User: How does a nanobody grip a largely helical surface where acidic and basic side chains lie among aromatic rings and amides? The target is a BTB domain-containing protein from Orbiliaceae, possibly just one domain.

Target: MDLSEVLKSPTIALKVGPLDSEDVATYHVHESVLIKSSHYFKQVLNSKFSETVKREIALSSPVDTPQACELFFDFAYKGKCEPKTLNPLLSYGEAYLFGEKIQAIEFKEYIYTQARAEADQKFRDLDFLFKSIKPTDTFSKPRAELLDTWGLLIEMIYEDTYDNKEEILSAATPSDAGTPFKDHLDNVKSWLETSKLDPFRGLLSQISAQYPLVIASNPRIVGLIRSIPGFAADILNYQLKSAVEEVEQKHVFELPHLYAVTRKKSP

Starting nanobody: EVQLQASGGGLVQAGGSLRLSCAASRSIYKFPLWGWYRQAPGKQRELVASIAGSEFTYYPDSVKGRFAISRDNAENTVYLQMNSLKPEDTAVYYCNTLDEDGEEFWGQGTQVTVSS

Predicted structure:
Amino acid sequence: MDLSEVLKSPTIALKVGPLDSEDVATYHVHESVLIKSSHYFKQVLNSKFSETVKREIALSSPVDTPQACELFFDFAYKGKCEPKTLNPLLSYGEAYLFGEKIQAIEFKEYIYTQARAEADQKFRDLDFLFKSIKPTDTFSKPRAELLDTWGLLIEMIYEDTYDNKEEILSAATPSDAGTPFKDHLDNVKSWLETSKLDPFRGLLSQISAQYPLVIASNPRIVGLIRSIPGFAADILNYQLKSAVEEVEQKHVFELPHLYAVTRKKSP
Amino acid sequence: EVQLQASGGGLVQAGGSLRLSCAASRSIYKFPLWGWYRQAPGKQRELVASIAGSEFTYYPDSVKGRFAISRDNAENTVYLQMNSLKPEDTAVYYCNTLDEDGEEFWGQGTQVTVSS
């Protein structure tokens, strides 16, 4: 629909927040925009209810915050959104879970992409700082706000996103005796494939695996590795996949002609 | 594409319980949004339960607290537990799912009859 058609279309009231709270926010949003942007709202609004024609929907779960909804509205109407906060990573996590609830696939992908870019930048900067410390330098206490936020994200996301352990278990098949080694490695990589994870679980676990010095500097995140089995498993599976890829590279160099091409020696 | 088979309907006394099953022809991992609908004679089809993602559920007021939707990815099945049934719940019940592209897939209905 073009903008003029949207402006002529009916609206519905979204009441956001705990229903018994004085802090409930009400938004009047075009039904056509909600249906286009959310499979949940498409399901609800296209059902043509015989028993309910209330022109309102209550959003009162813990993930239903005005902040998350406003990001979704910005995205749904403008194709982009930006958190107006000093802590954008936390806002992205909250918005992602709201998007998961309402099955706003494009919104979730946008939020994930923004969160990944933000996290990559911040972790690279902090990792560079840690690796630049010399033995003669005095240790300065790292600024902990990023890592405190990371811990909160791990708790939030692993609480409220899909756990794919059954799909991994059902897909894992031992290689038969006599299987060529290359095919065995391909099988192992397939069942370690983290693409079966929720994308945000993937972000959290892969960044955590990539920056072990930064992660180890925060005792709370180290504790979460112990207390959230899914998070620990995702980190390990990413590292196992990387190790299998390293072995695969070594076998390419160990083919019959590898004696001439292996291991450069410095005279 | 997925084929859905709804089952578990039948005749039950008011105040009783039934559990409906929606079995999918394939893994339901790629189908994050599910709904149960009902249609009584002469009435429009209405949504009575929805589940999105891992466990985000929705129920209209007419069934809230009495109906519970759940999904079992290992069994490729979505369930509707219906408790405290009333004669007004008499209808043909349908399940559906939407894939990530928003394409709808519907099961055939199963009859639920609640006698007074």

Model: It has to cover nonpolar patches while leaving polar groups with partners or access to water. Initially, binder L33 lies against target H39, Q43 and Q103, while binder S50 and the W34 backbone hydrogen-bond to target Q43. All structures and outcomes here are a structural model's predictions, plausible but unmeasured. Numbering is sequential along each chain, without an antibody scheme.

User: What does F56L do in the binder's CDR2?

Model: Computed binding goes down sharply. Binder F56 rests against target V63, E100 and K101, and with leucine the nanobody cannot be placed reliably. The broad ring probably covers the valine and the charged residues' hydrocarbon stems better than a smaller, branched group.

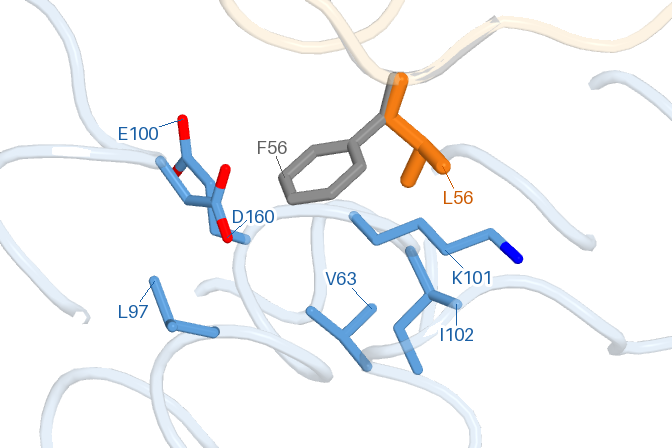
F56L is overlaid on the parent pose, with the old side chain gray, the new one orange and target residues, including V63, E100 and K101, blue. The close-ups each come from a single predicted structure, whose polar contacts are dashed; a bond that most other predictions lack is treated as absent in the text.

User: What about G35R in CDR1?

Model: It is predicted to be deleterious. Binder G35 only grazes target Q43, and the variant's position is uncertain. There may be too little room for arginine where glycine has no side chain.

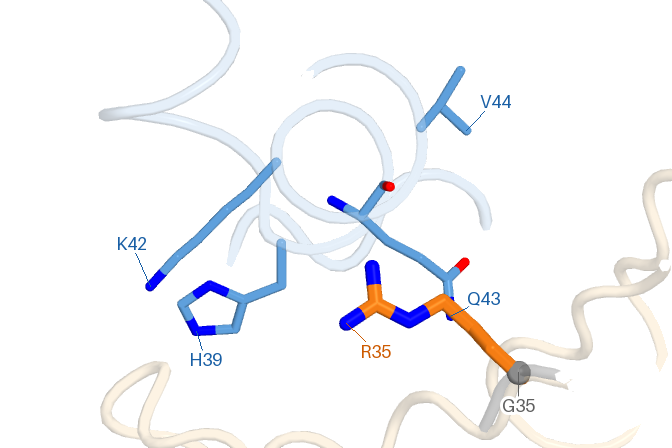
G35R is overlaid on the parent pose near target H39, K42 and Q43.

User: And L33R, also in CDR1?

Model: This is computed to be strongly unfavorable. No dependable arrangement replaces leucine's fit against target H39, Q43 and Q103. Although those neighbors are polar, enclosing a charge among them likely costs too much lost hydration.

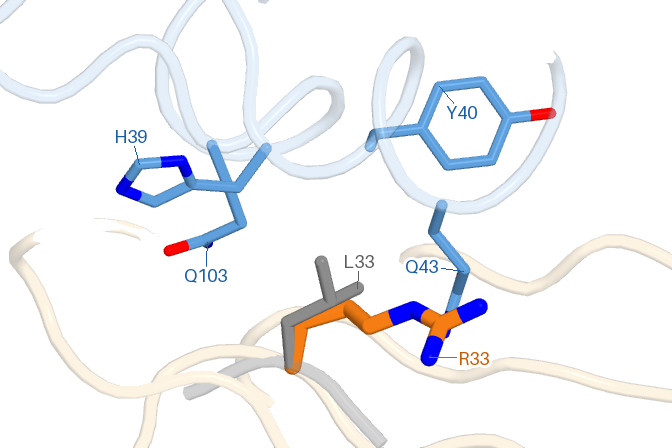
L33R is overlaid on the parent pose beside target H39, Y40, Q43 and Q103.

User: How does L33F+A52Y fare, spanning CDR1 and CDR2?

Model: Computed binding drops steeply. Binder L33 and A52 both touch target Q103 in the parent sequence, whereas the variant has no clear placement. Two added rings may crowd that area, but their effects cannot be separated.

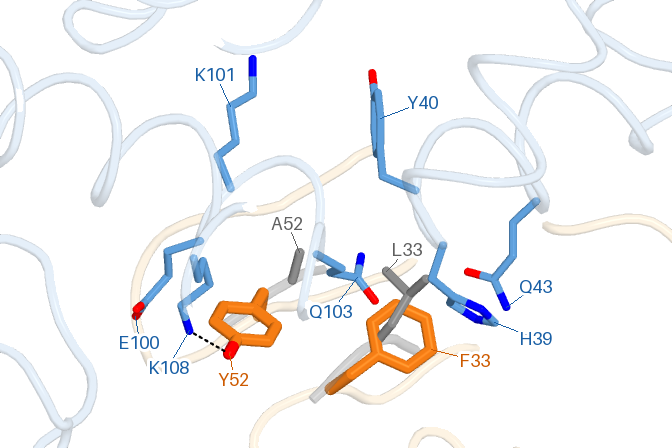
L33F+A52Y is shown with target H39, Q43, K101 and Q103.

User: What happens with Y29V+Y58N, in the same two loops?

Model: The pair is predicted to be beneficial, and this variant becomes the parent sequence. Binder Y29 contacts target Y162, E167 and K196, while valine contacts Y162 and N164. Binder N58 keeps tyrosine's contact with target Y40 and adds a hydrogen bond to it, and binder A52 now meets target K101. The short amide may suit the target's tyrosine better, though neither substitution can be credited alone.

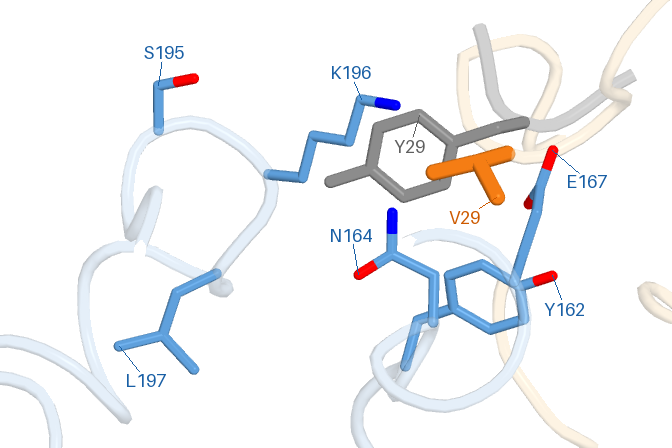
Y29V is shown near target Y162, N164, E167 and K196.

User: And S54D+G102L, in CDR2 and CDR3?

Model: Together they are computed to be highly unfavorable. Binder S54 hydrogen-bonds to the target D160 backbone, and the binder G102 backbone to target H39 and K42; the variant's contacts are unresolved. Aspartate might be repelled by the acidic surroundings, or leucine might distort a turn that needs glycine.

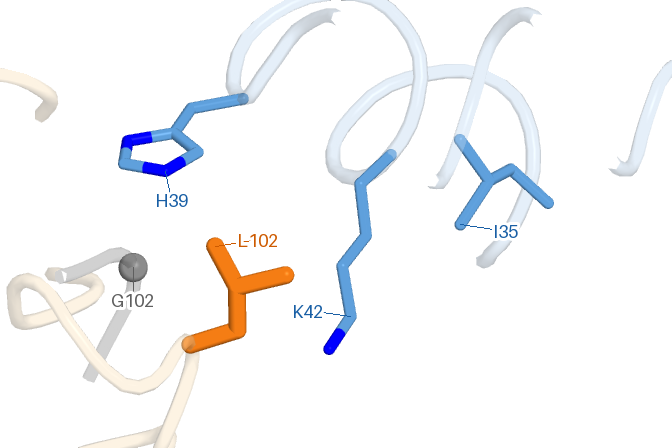
G102L is shown beside target I35, H39 and K42.

User: What does S54R do?

Model: Computed binding goes up, so R54 joins the parent sequence. Serine's hydrogen bond to the target D160 backbone gives way to one from arginine to the target E159 backbone. A long, positive donor plausibly suits this acidic stretch, enough to offset the nearby positive charge of target R201.

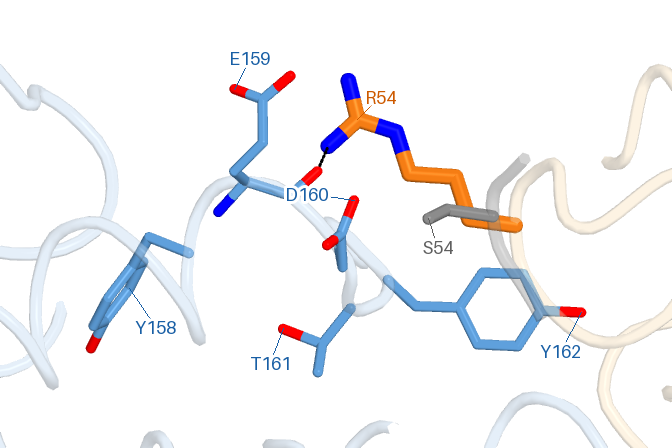
S54R is shown along target Y158, E159, D160, T161 and Y162.

User: How about E100R in the binder's CDR3?

Model: The prediction is that it is deleterious. Either residue hydrogen-bonds to target H39 through its backbone, so the contacts do not explain the cost of reversing this charge.

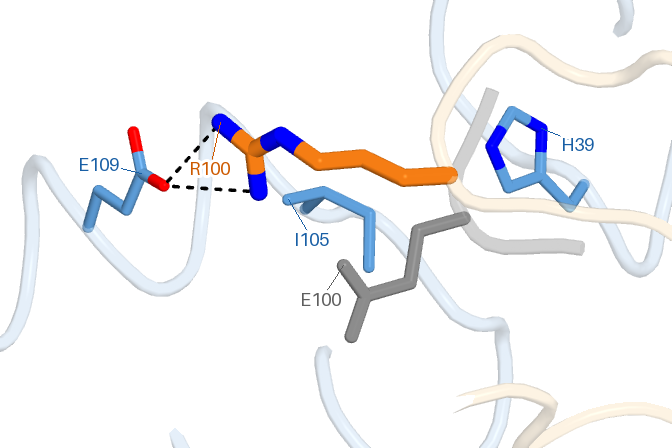
Binder E100R is shown with target H39, I105 and E109.

User: What comes of L33Y?

Model: Computed binding falls a long way. Leucine's seat among target H39, Q43 and Q103 has no trustworthy counterpart in the variant. Tyrosine is uncharged, which suggests that size and shape matter here as well as charge.

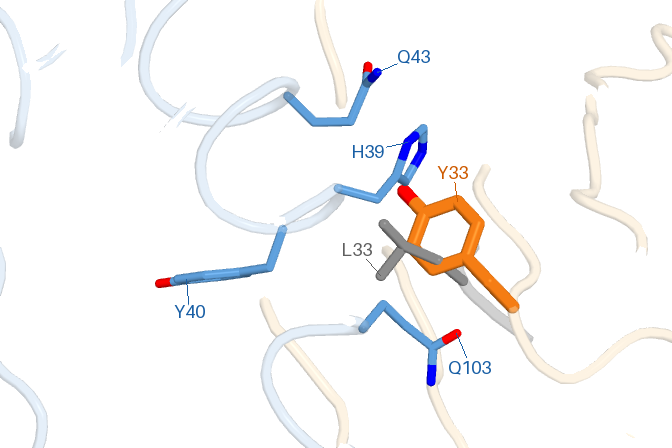
L33Y is shown among target H39, Y40, Q43 and Q103.

User: And L33I+F56R?

Model: This variant is predicted to be severely deleterious, and its placement is uncertain. In the parent sequence, binder L33 keeps its partners, and F56 touches target D160 as well as V63, E100 and K101. Isoleucine branches closer to the backbone, and arginine removes the aromatic ring despite offering a charge to the nearby acids. Either could be responsible.

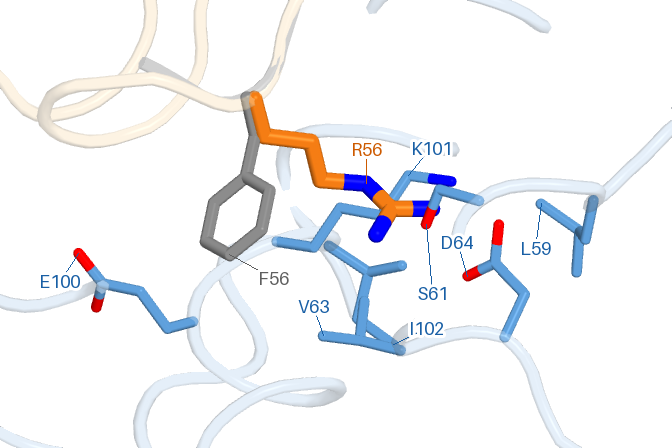
F56R is overlaid on the parent pose near target V63, D64, E100 and K101.

User: What about A52G+E100Y in the binder?

Model: It is computed to be very unfavorable. Glycine loses alanine's contact with target K101, while binder Y100 merely brushes target Q103 and I105, without the backbone hydrogen bond to H39. Binder V29 and R54 gain contacts with target Y162 and D160, respectively, but binder R71 and F56 lose theirs with those residues. The interface appears to shift, with neither substitution isolated as the cause.

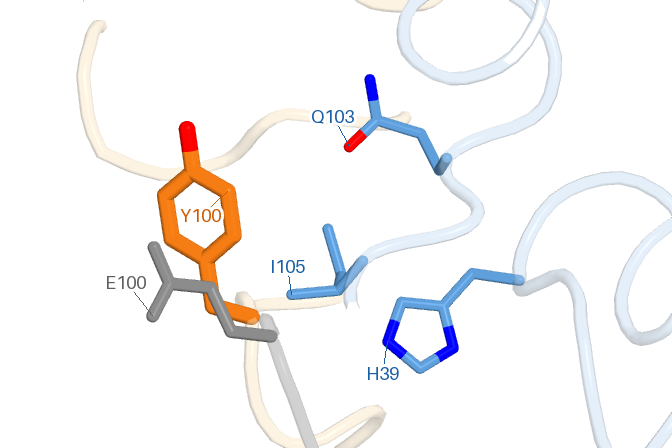
Binder E100Y is shown near target H39, Q103 and I105.

User: How does S27D in CDR1 compare?

Model: It is predicted to be neutral, and the parent sequence keeps serine. Binder S27 hardly reaches target E167; aspartate puts a like charge near it, while binder R54 gains a hydrogen bond to the target T161 backbone. These effects may cancel, or water may screen the repulsion.

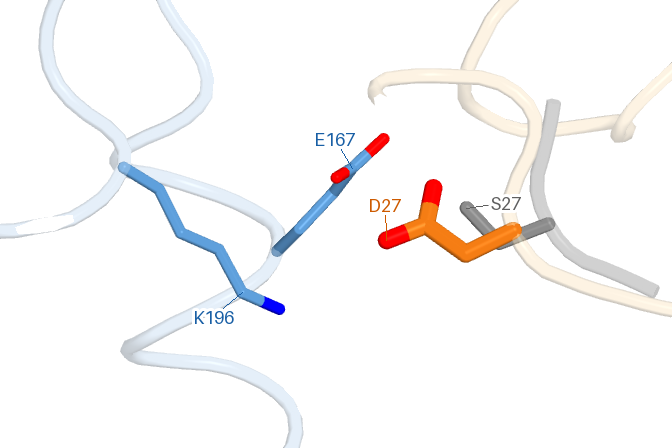
S27D is shown with target E167 and K196.

User: And V29R?

Model: Computed binding goes down. In the current parent sequence, binder V29 lies against target E167. Arginine instead leans on target Y162 with no salt bridge evident, so it may lose flexibility for little return.

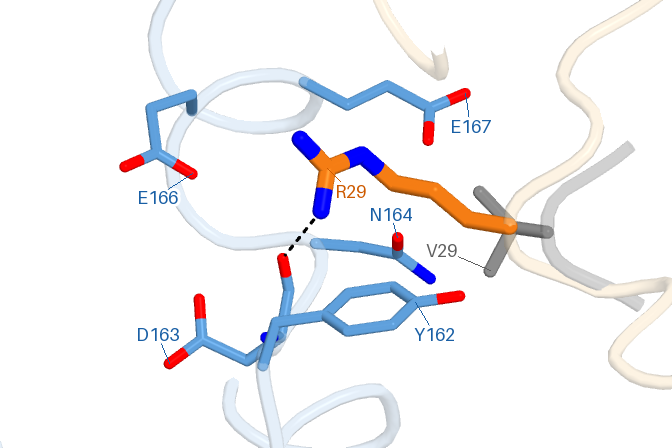
V29R is shown near target Y162, E166 and E167.

User: What does G53D+Y59P do in CDR2?

Model: The combination is computed to be strongly unfavorable. Binder G53 skims target E100, Q103 and Y162, and aspartate brings a negative charge close to that glutamate. Proline loses binder Y59's faint contact with target F49. Binder L47, R54 and F56 also lose their links to target F49, E159 and D160, respectively. Repulsion, backbone strain from proline or both could unsettle the loop.

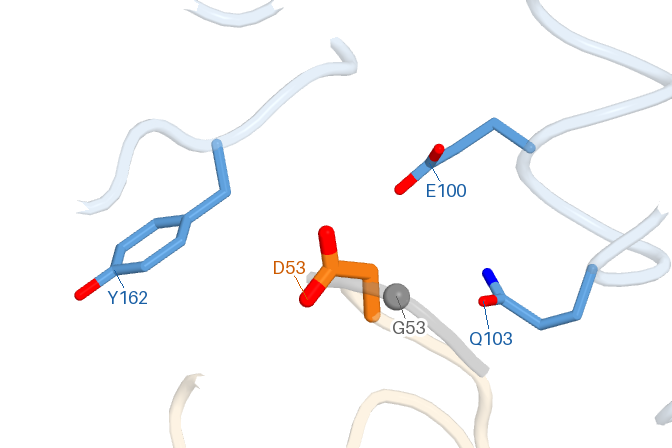
G53D is shown beside target E100, Q103 and Y162.

User: How about A52N?

Model: Computed binding goes down greatly. Alanine simply rests against target K101, whereas asparagine hydrogen-bonds to the backbone of target E100 and K101. Target Y162 gains contact with binder V29 but loses its packing with binder R71. The new bonds probably fail to repay the cost of dehydrating and accommodating a larger polar group.

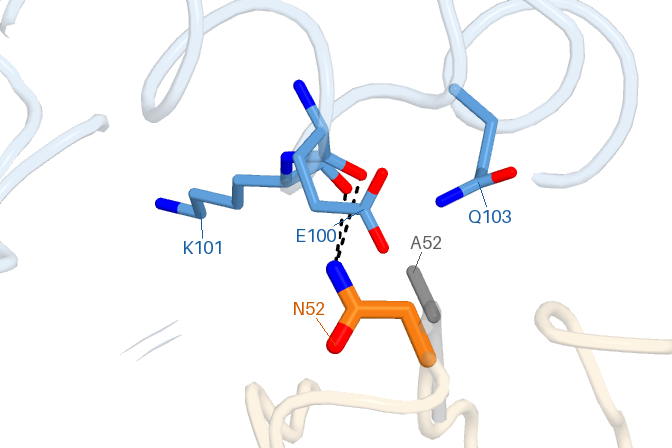
A52N is shown with target E100, K101 and Q103.

User: And A52I+D99Y, in CDR2 and CDR3?

Model: This is predicted to be highly deleterious. Binder A52 meets target K101 and binder D99 lightly touches target H39, but the variant settles into no reliable orientation. Crowding at position 52 would fit the other enlargements there, although D99Y may contribute.

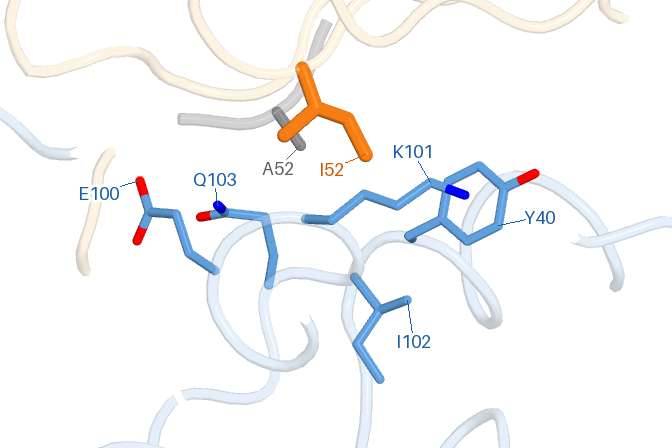
A52I is shown near target Y40, E100, K101 and Q103.

User: Which design comes out best overall?

Model: The one carrying Y29V+S54R+Y58N, which is computed to be far more favorable than the start and has a confidently predicted interface.

Its sequence: EVQLQASGGGLVQAGGSLRLSCAASRSIVKFPLWGWYRQAPGKQRELVASIAGREFTNYPDSVKGRFAISRDNAENTVYLQMNSLKPEDTAVYYCNTLDEDGEEFWGQGTQVTVSS

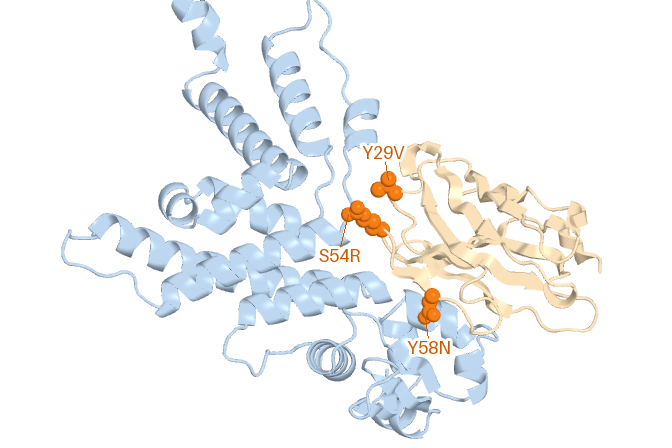
The final complex shows the target in pale blue and the binder in pale orange, with the side chains from Y29V+S54R+Y58N as orange spheres.

User: What does this target want from a binder?

Model: The predictions favor a closely fitted center: binder L33 against target H39, Q43 and Q103, a small alanine at 52 against target K101, and an aromatic F56 over target V63, E100 and K101. Hydrogen bonds surround it, from binder W34 and S50 to target Q43, and from the CDR3 backbone at 100 and 102 to the target's H39/K42 patch. In the binder's framework, L47 and P60 cover target F49, and R71 engages target Y162.

The predicted gains come from a long, positive donor at binder 54, reaching the target E159 backbone, and from compact V29 paired with N58, whose amide suits target Y40.

The predictions argue against arginine or tyrosine at binder 33, leucine at 56, asparagine at 52, and arginine at 29, 35 or 100. Acids at 53 and 54 also look risky, though that evidence comes only from paired substitutions. Here, an added hydrogen bond or complementary charge is expected to help only where the side chain also fits.